Researcher: A lysine flanked by acidic residues sits on a helix of Sulfuricurvum thioredoxin, at the centre of a nanobody's modelled binding site.

The target is: MKKIIFTLLVLTFSLFGADIKWEKDIVSAVDRAAKEKKPLMVLVTKNGCRWCEVLKEKTLKTPKVVSIVNHDFVAYEGVVDEGTVPPSLMTQGTPATWFIKGKSPMFEPIMGAVESEDFLKALDIVKQEYKKSATQK

The starting nanobody is: QVQLQESGGGLVQAGGSLRLSCAASGITFGPFVMAWYRQTPGKQRERIAIIYGDGDTDYVDSVKGRFTISRDDAKNTMYLQMNSLIPEDTAVYYCNLERLRSGRLREFWGRGTQVTVSS

Structure prediction before any mutation:
């Protein structure tokens, strides 16, 4: 019984290497973030960006990161080559991670492929800042 | 000019308890993450507990069930309740605070407080 449960947990963990739920476009992302009262995470990437792949395949595949982003944030990826980056969020380099409340950045963008431990701290700090703004109505 | 001040360290018998405090001053507006580290001579500093703004916590296995981290945001103070102390818990304990500024995590350290657990 206990060995079977442990084995199933390991298998389900591997099978449920869940992905972040990326919104289809910036308009729906902003609308959903407002309706759900959640910060919006905007990832800015480009084709052929090695550090974008590192961020997306390591940090953004970390189970705890995925869980927090999917539960507490709305997520959108803008790709420079596809013309899907909101002009006000364009950065000099990629990857860049923005956190938005309403239509305004809450912080300067986080540049580069930040490791999962630091990314988790950033997500928590964003959530704290978001809640402070909400309580000041 | 963030400053962190630990207190509550000292000498205690094995099986006893201590409560460490870390008061943060010089803080302007902004959210942060806080943690406790400890260091024994000749070893690297180890994070033993972390507390997030929503009250979520994480611990290293060696202290789980014995230590409890908490924070009081109104007082800008973090605590570490240390129960069932053993001689292996003897170390200098450090307060750590991290905040996001200019797109980067910036960390601050206290000066440390000695905890000595006698057998």
């Amino acid at each position: 019984m206990k060995k079977i449960i442990f084995t199933l947990l390991v298998l389900t963990f591997s099978l449920f290497g869940a992905d972040i739920k990326w919104e289809k476009d910036i308009v729906s992302a902003v609308d959903r973030a407002a309706k759900e009262k959640k910060p919006l995470m905007v990832l800015v990437t480009k084709n052929g960006c090695r550090w974008c792949e590192v961020l997306k395949e390591k940090t953004l595949k970390t189970p705890k990161v995925v869980s927090i982003v999917n539960h507490d944030f709305v997520a959108y990826e803008g790709v420079v080559d596809e013309g899907t980056v909101p002009p006000s969020l364009m950065t000099q380099g990629t990857p860049a991670t923005w956190f938005i409340k309403g239509k305004s950045p809450m912080f300067e963008p986080i540049m580069g492929a930040v490791e999962s431990e630091d990314f988790l701290k950033a997500l928590d700090i964003v959530k704290q800042e978001y809640k402070k703004s909400a309580t000041q109505k | 000019q963030v400053q962190l001040q630990e207190s509550g360290g000292g000498l205690v018998q094995a099986g006893g308890s201590l409560r460490l405090s870390c008061a943060a001053s010089g803080i302007t507006f902004g959210p942060f993450v806080m943690a406790w580290y400890r260091q024994t001579p000749g070893k690297q500093r180890e994070r033993i507990a972390i507390i997030y703004g929503d009250g979520d916590t994480d611990y290293v296995d060696s202290v789980k069930g014995r230590f409890t981290i908490s924070r009081d945001d109104a007082k800008n103070t973090m605590y570490l309740q240390m129960n069932s102390l053993i001689p292996e818990d003897t170390a200098v304990y450090y307060c750590n605070l991290e905040r996001l500024r200019s797109g980067r995590l910036r960390e601050f350290w206290g000066r440390g407080t000695q905890v000595t657990v006698s057998s």

Modeller: That lysine is target K121. Numbering runs sequentially along each chain, without an antibody scheme. All structures and binding effects here are computed, not measured.

Researcher: What does the binder mutation pair D54K+L105K do?

Modeller: In CDR2, D54 forms a salt bridge with target K127 near the like-charged D124; in CDR3, L105 rests against target D118 and K121. Predicted binding is weaker. The nanobody docks differently, with K54 against target S104 and P105, and K105 against target I125 near K132. The added positive charge may disfavor the original placement.

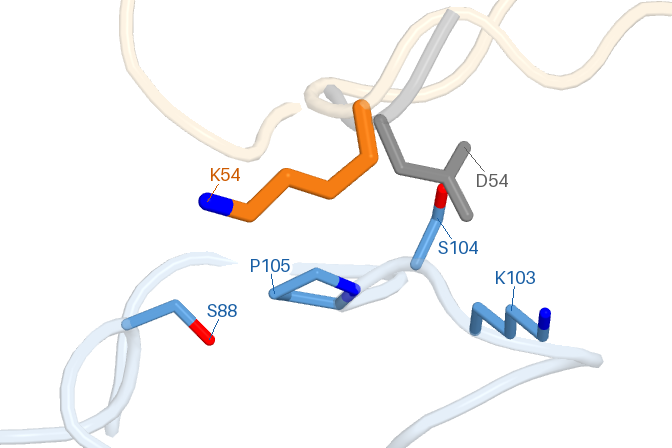
D54K near target S104 and P105, with the old binder overlaid on the new pose (old side chain gray, new orange, target blue). Only one of the repeated predictions is pictured each time, with dashes for its possible hydrogen bonds; some don't hold up in repeat predictions, and the text doesn't count them.

Researcher: From the start again, what about F32Y+D58I+S102R?

Modeller: F32 in CDR1 makes a backbone hydrogen bond to target Q128, D58 lacks a steady partner, and S102 grazes target E108. Predicted affinity is higher, making this the best design so far. Y32 and R102 keep those contacts and I58 just reaches target K64, which hardly explains the gain.

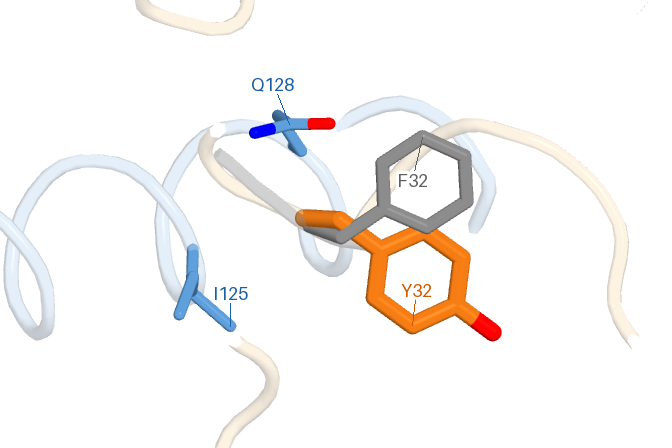
F32Y beside target I125 and Q128.

Researcher: Building on that, F29I+Y52E+R99Y?

Modeller: Y52 in CDR2 lies against target K121 and D124, while F29 and R99 brush target K132 and I125 respectively. The step is predicted to be very harmful. No reliable pose emerges. Glutamate might repel target D124, but its effect is not isolated.

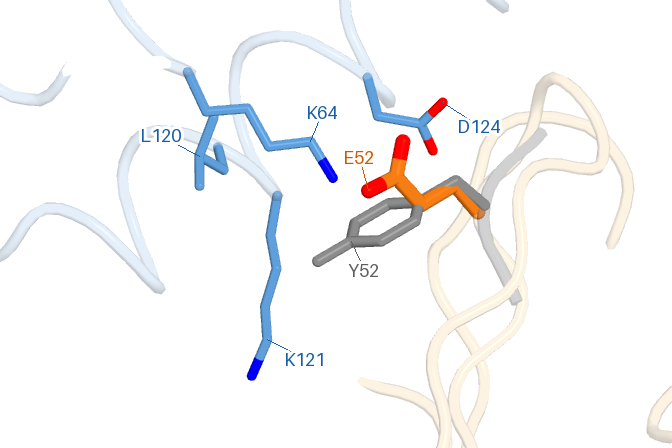
Y52E overlaid on the earlier pose, near target K121 and D124.

Researcher: How does V33R+D54P fare?

Modeller: V33 in CDR1 nestles against target K121 and I125, and D54 sits near target D124. Predicted binding is much weaker. In a changed pose, R33 pairs with target E129 and P54 has no steady contact. Arginine may be too large for valine's place, or proline may distort CDR2.

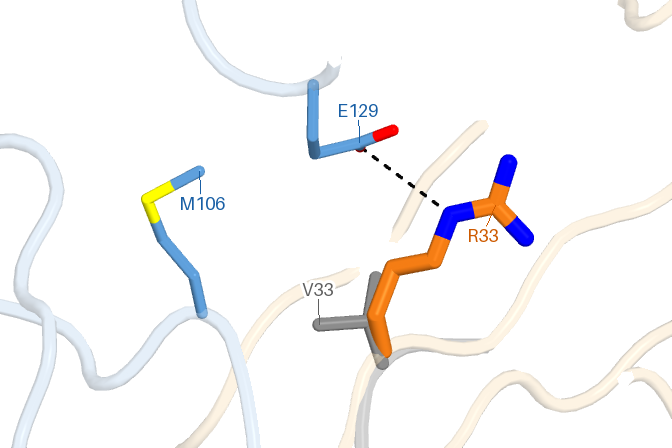
V33R near target M106 and E129, with the old binder overlaid on the new pose.

Researcher: And G53N+I58F?

Modeller: G53 in CDR2 has a backbone hydrogen bond to target D124, and I58 skims target K64. Predicted affinity is far lower. The placement becomes uncertain; perhaps such a close backbone approach needs glycine.

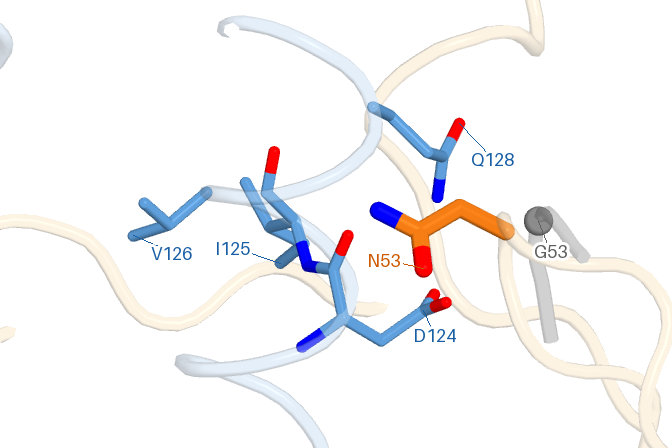
G53N overlaid on the earlier pose, near target D124 and Q128.

Researcher: What about Y52N alone?

Modeller: It removes the ring covering target K121 and D124, and predicted binding is much weaker. There is no dependable pose. Asparagine probably offers too little surface to the lysine's hydrocarbon stem.

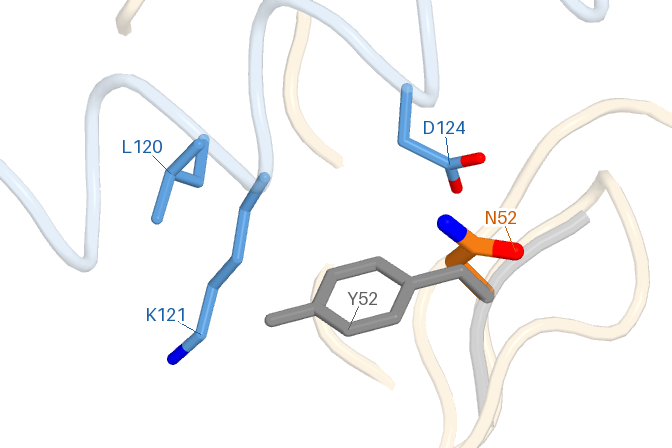
Y52N overlaid on the earlier pose, near target L120, K121 and D124.

Researcher: And a hydrophobic replacement, Y52I?

Modeller: Giving up the same ring contacts is again predicted to be very harmful, and docking is unresolved. Hydrophobicity alone seems insufficient, suggesting that tyrosine's flat shape or reach matters.

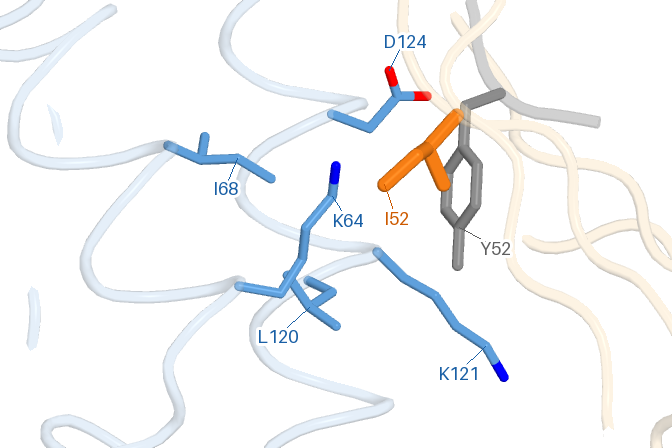
Y52I among target K64, L120, K121 and D124.

Researcher: What happens with D54Q+R102H+G103V?

Modeller: D54 neighbors target D124. In CDR3, R102 grazes target E108, and G103 skirts the target loop from E108 to M111. Predicted affinity is much lower. Without a trustworthy pose, crowding by valine is only a guess.

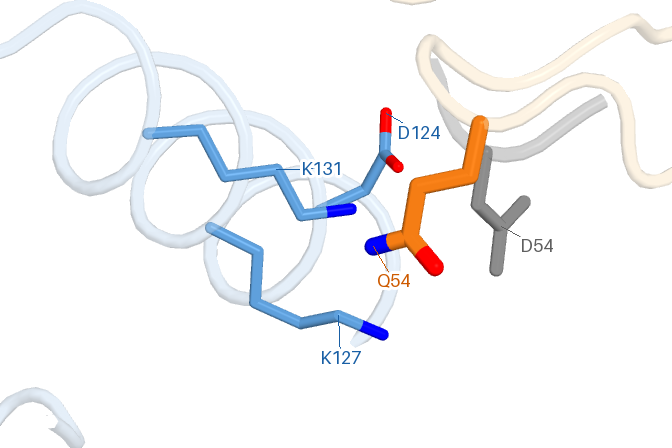
D54Q overlaid on the earlier pose, near target D124 and K127.

Researcher: What does F29Q do?

Modeller: F29 in CDR1 only brushes target K132. The mutation is predicted to be helpful and joins the best design so far. Q29 touches that lysine just as lightly, so contacts don't explain it, though a polar group may suit this charged edge.

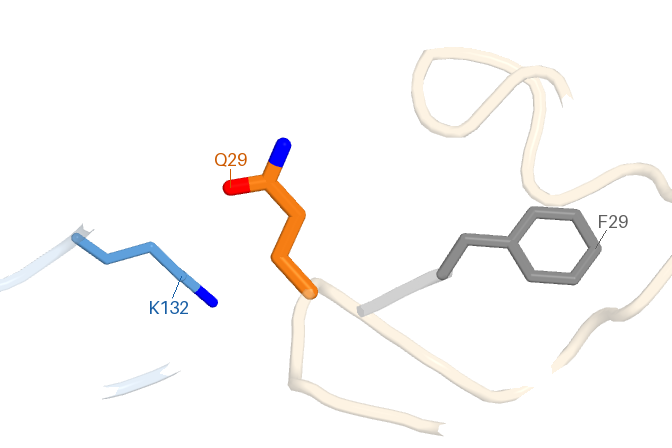
F29Q near target K132, with the old binder overlaid on the new pose.

Researcher: From there, E98W+R102H+L105K?

Modeller: In CDR3, E98 forms a salt bridge with target K121 near D118, L105 leans on both, and R102 grazes target E108. Predicted binding is far weaker. Yet W98 hydrogen-bonds to target D118 and packs along the helix, K105 pairs with that aspartate, and L100 reaches target A122. These additions may not repay the lost bridge to K121.

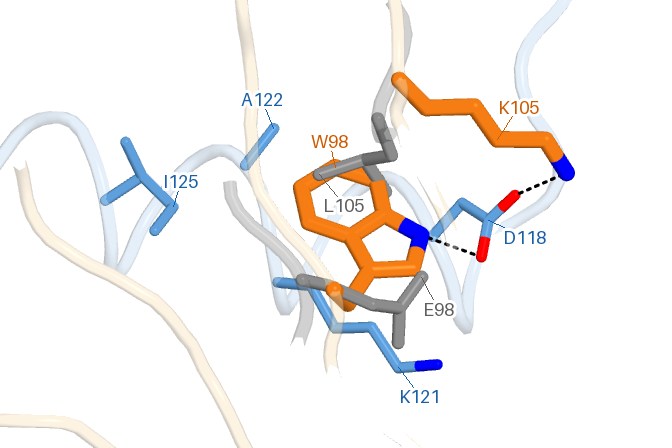
E98W+L105K against target D118, K121, A122 and I125.

Researcher: How about L100I?

Modeller: L100 in CDR3 sits on a hydrophobic patch of target F107, I110 and I125. Predicted affinity is much lower. Isoleucine keeps target F107 and I125 but trades I110 for A122. Branching nearer the backbone probably spoils the fit.

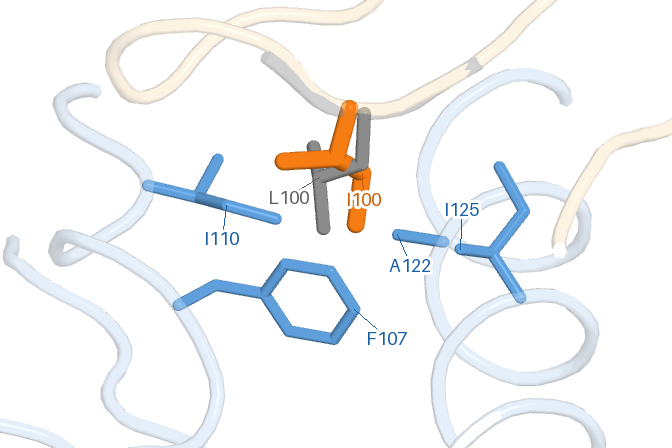
L100I among target F107, I110, A122 and I125.

Researcher: And I50P+G103D?

Modeller: I50 in CDR2 lightly touches target K121, and G103 skirts the target loop around E108. The pair is predicted to be very harmful. No pose is convincing. Proline could disrupt the binder's strand, or aspartate could repel target E108.

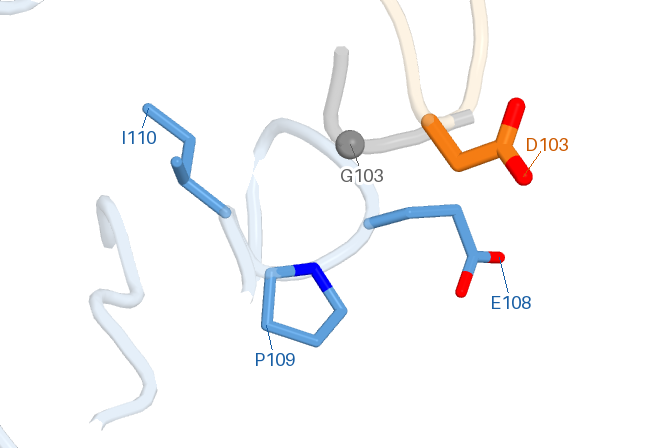
G103D beside target E108, P109 and I110.

Researcher: What does I50E do alone?

Modeller: It replaces that light contact with target K121, and predicted binding is weaker. E50 does form a salt bridge with the lysine, but stripping water from another charge may cost more than the pairing returns.

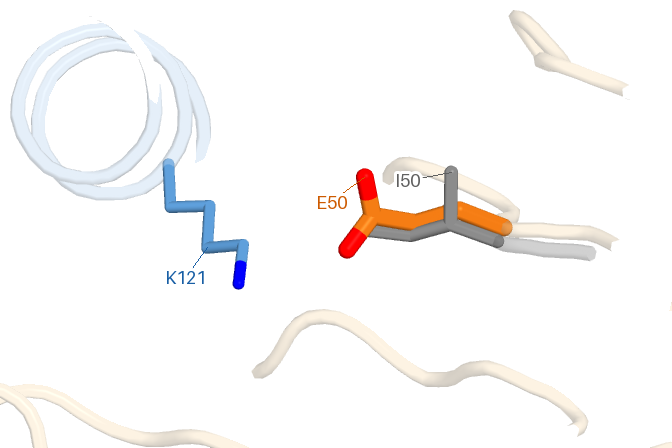
I50E beside target K121.

Researcher: What about R102K?

Modeller: R102 has only glancing contact with target E108. The swap is predicted to be harmless but brings no clear gain, so arginine stays. Lysine keeps the charge and the light touch, which probably explains the tie.

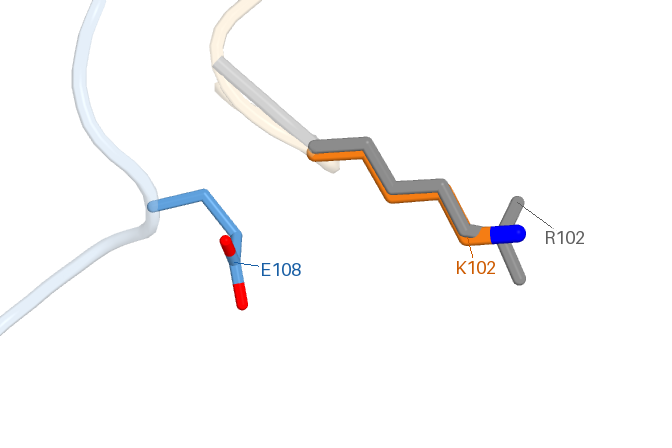
R102K beside target E108.

Researcher: How does Y32Q+G53L+R102Y fare?

Modeller: Y32 and G53 make backbone hydrogen bonds to target Q128 and D124 respectively, while R102 grazes target E108. Predicted affinity is far lower. Docking is uncertain. A need for glycine at binder position 53 would fit again, though neither step isolates it.

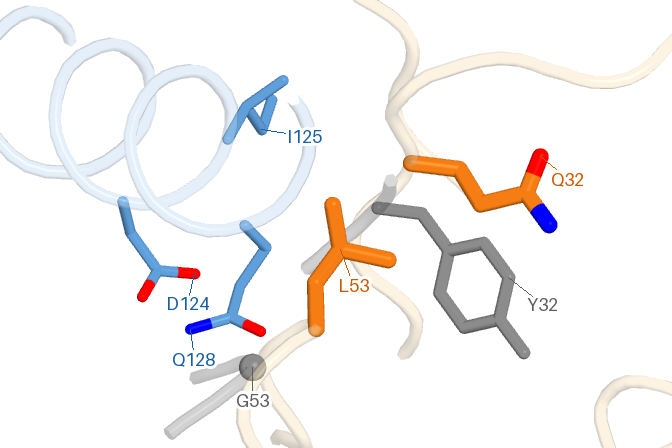
G53L+Y32Q near target D124, I125 and Q128.

Researcher: And P31V+E98S?

Modeller: P31 in CDR1 rests on target I125 and Q128, and E98 pairs with target K121. Predicted binding is much weaker. No clear pose remains. Losing proline's rigidity, glutamate's charge or both could be responsible.

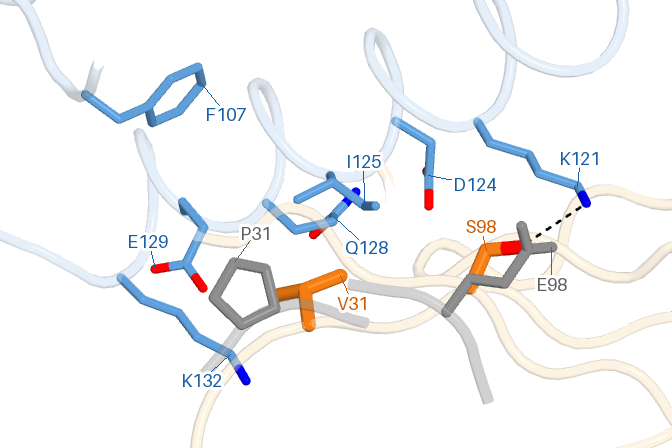
P31V+E98S near target K121, I125 and Q128.

Researcher: What happens with G30D+I58D?

Modeller: G30 in CDR1 brushes target K132, and I58 skims target K64. The step is predicted to be helpful, and both mutations are kept. D30 still only grazes target K132 and the restored D58 has no steady partner, but Q29 gains a backbone hydrogen bond to that lysine. Negative charge may draw CDR1 toward it, though the credit cannot be divided.

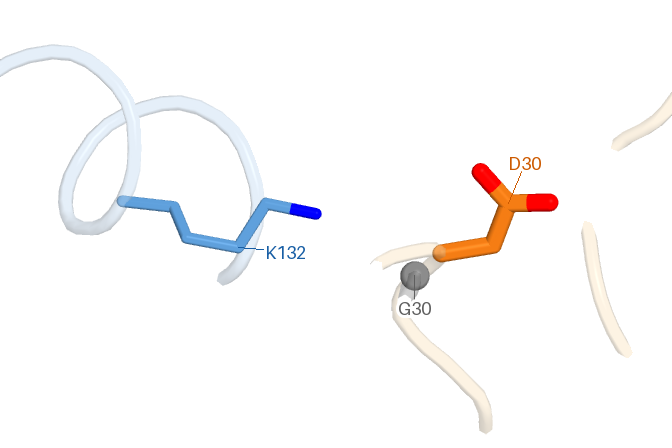
G30D beside target K132.

Researcher: Which design is best overall?

Modeller: The one carrying F29Q+G30D+F32Y+S102R, whose predicted binding is far stronger than the start's, with a confidently modelled interface.

Its sequence is: QVQLQESGGGLVQAGGSLRLSCAASGITQDPYVMAWYRQTPGKQRERIAIIYGDGDTDYVDSVKGRFTISRDDAKNTMYLQMNSLIPEDTAVYYCNLERLRRGRLREFWGRGTQVTVSS

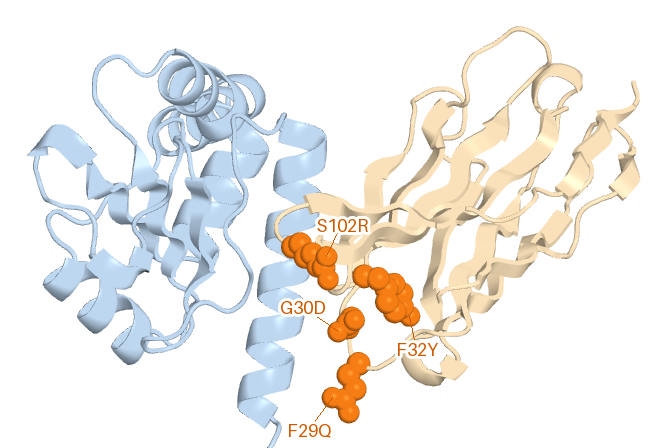
The final complex, with the target pale blue, the binder pale orange and side chains that differ from the start as orange spheres.

Researcher: What does this target want from a binder?

Modeller: The predictions favor a close fit around target K121, D124 and I125. Single mutations support tyrosine at binder position 52, isoleucine over glutamate at 50, and leucine at 100 for the patch of target F107, I110 and I125.

Combined mutations suggest, less firmly, keeping the binder's rigid P31, compact V33, tiny G53, hydrophobic L105, and acidic E98 facing target K121. In the final model, binder R47, D54 and D56 add salt bridges to target E117, K127 and K64 respectively.

Predicted gains come mainly at the rim, with polar or acidic CDR1 residues near target K132. The predictions argue against adding bulk or charge in the centre, putting proline in CDR2, or trusting a new salt bridge to improve affinity by itself.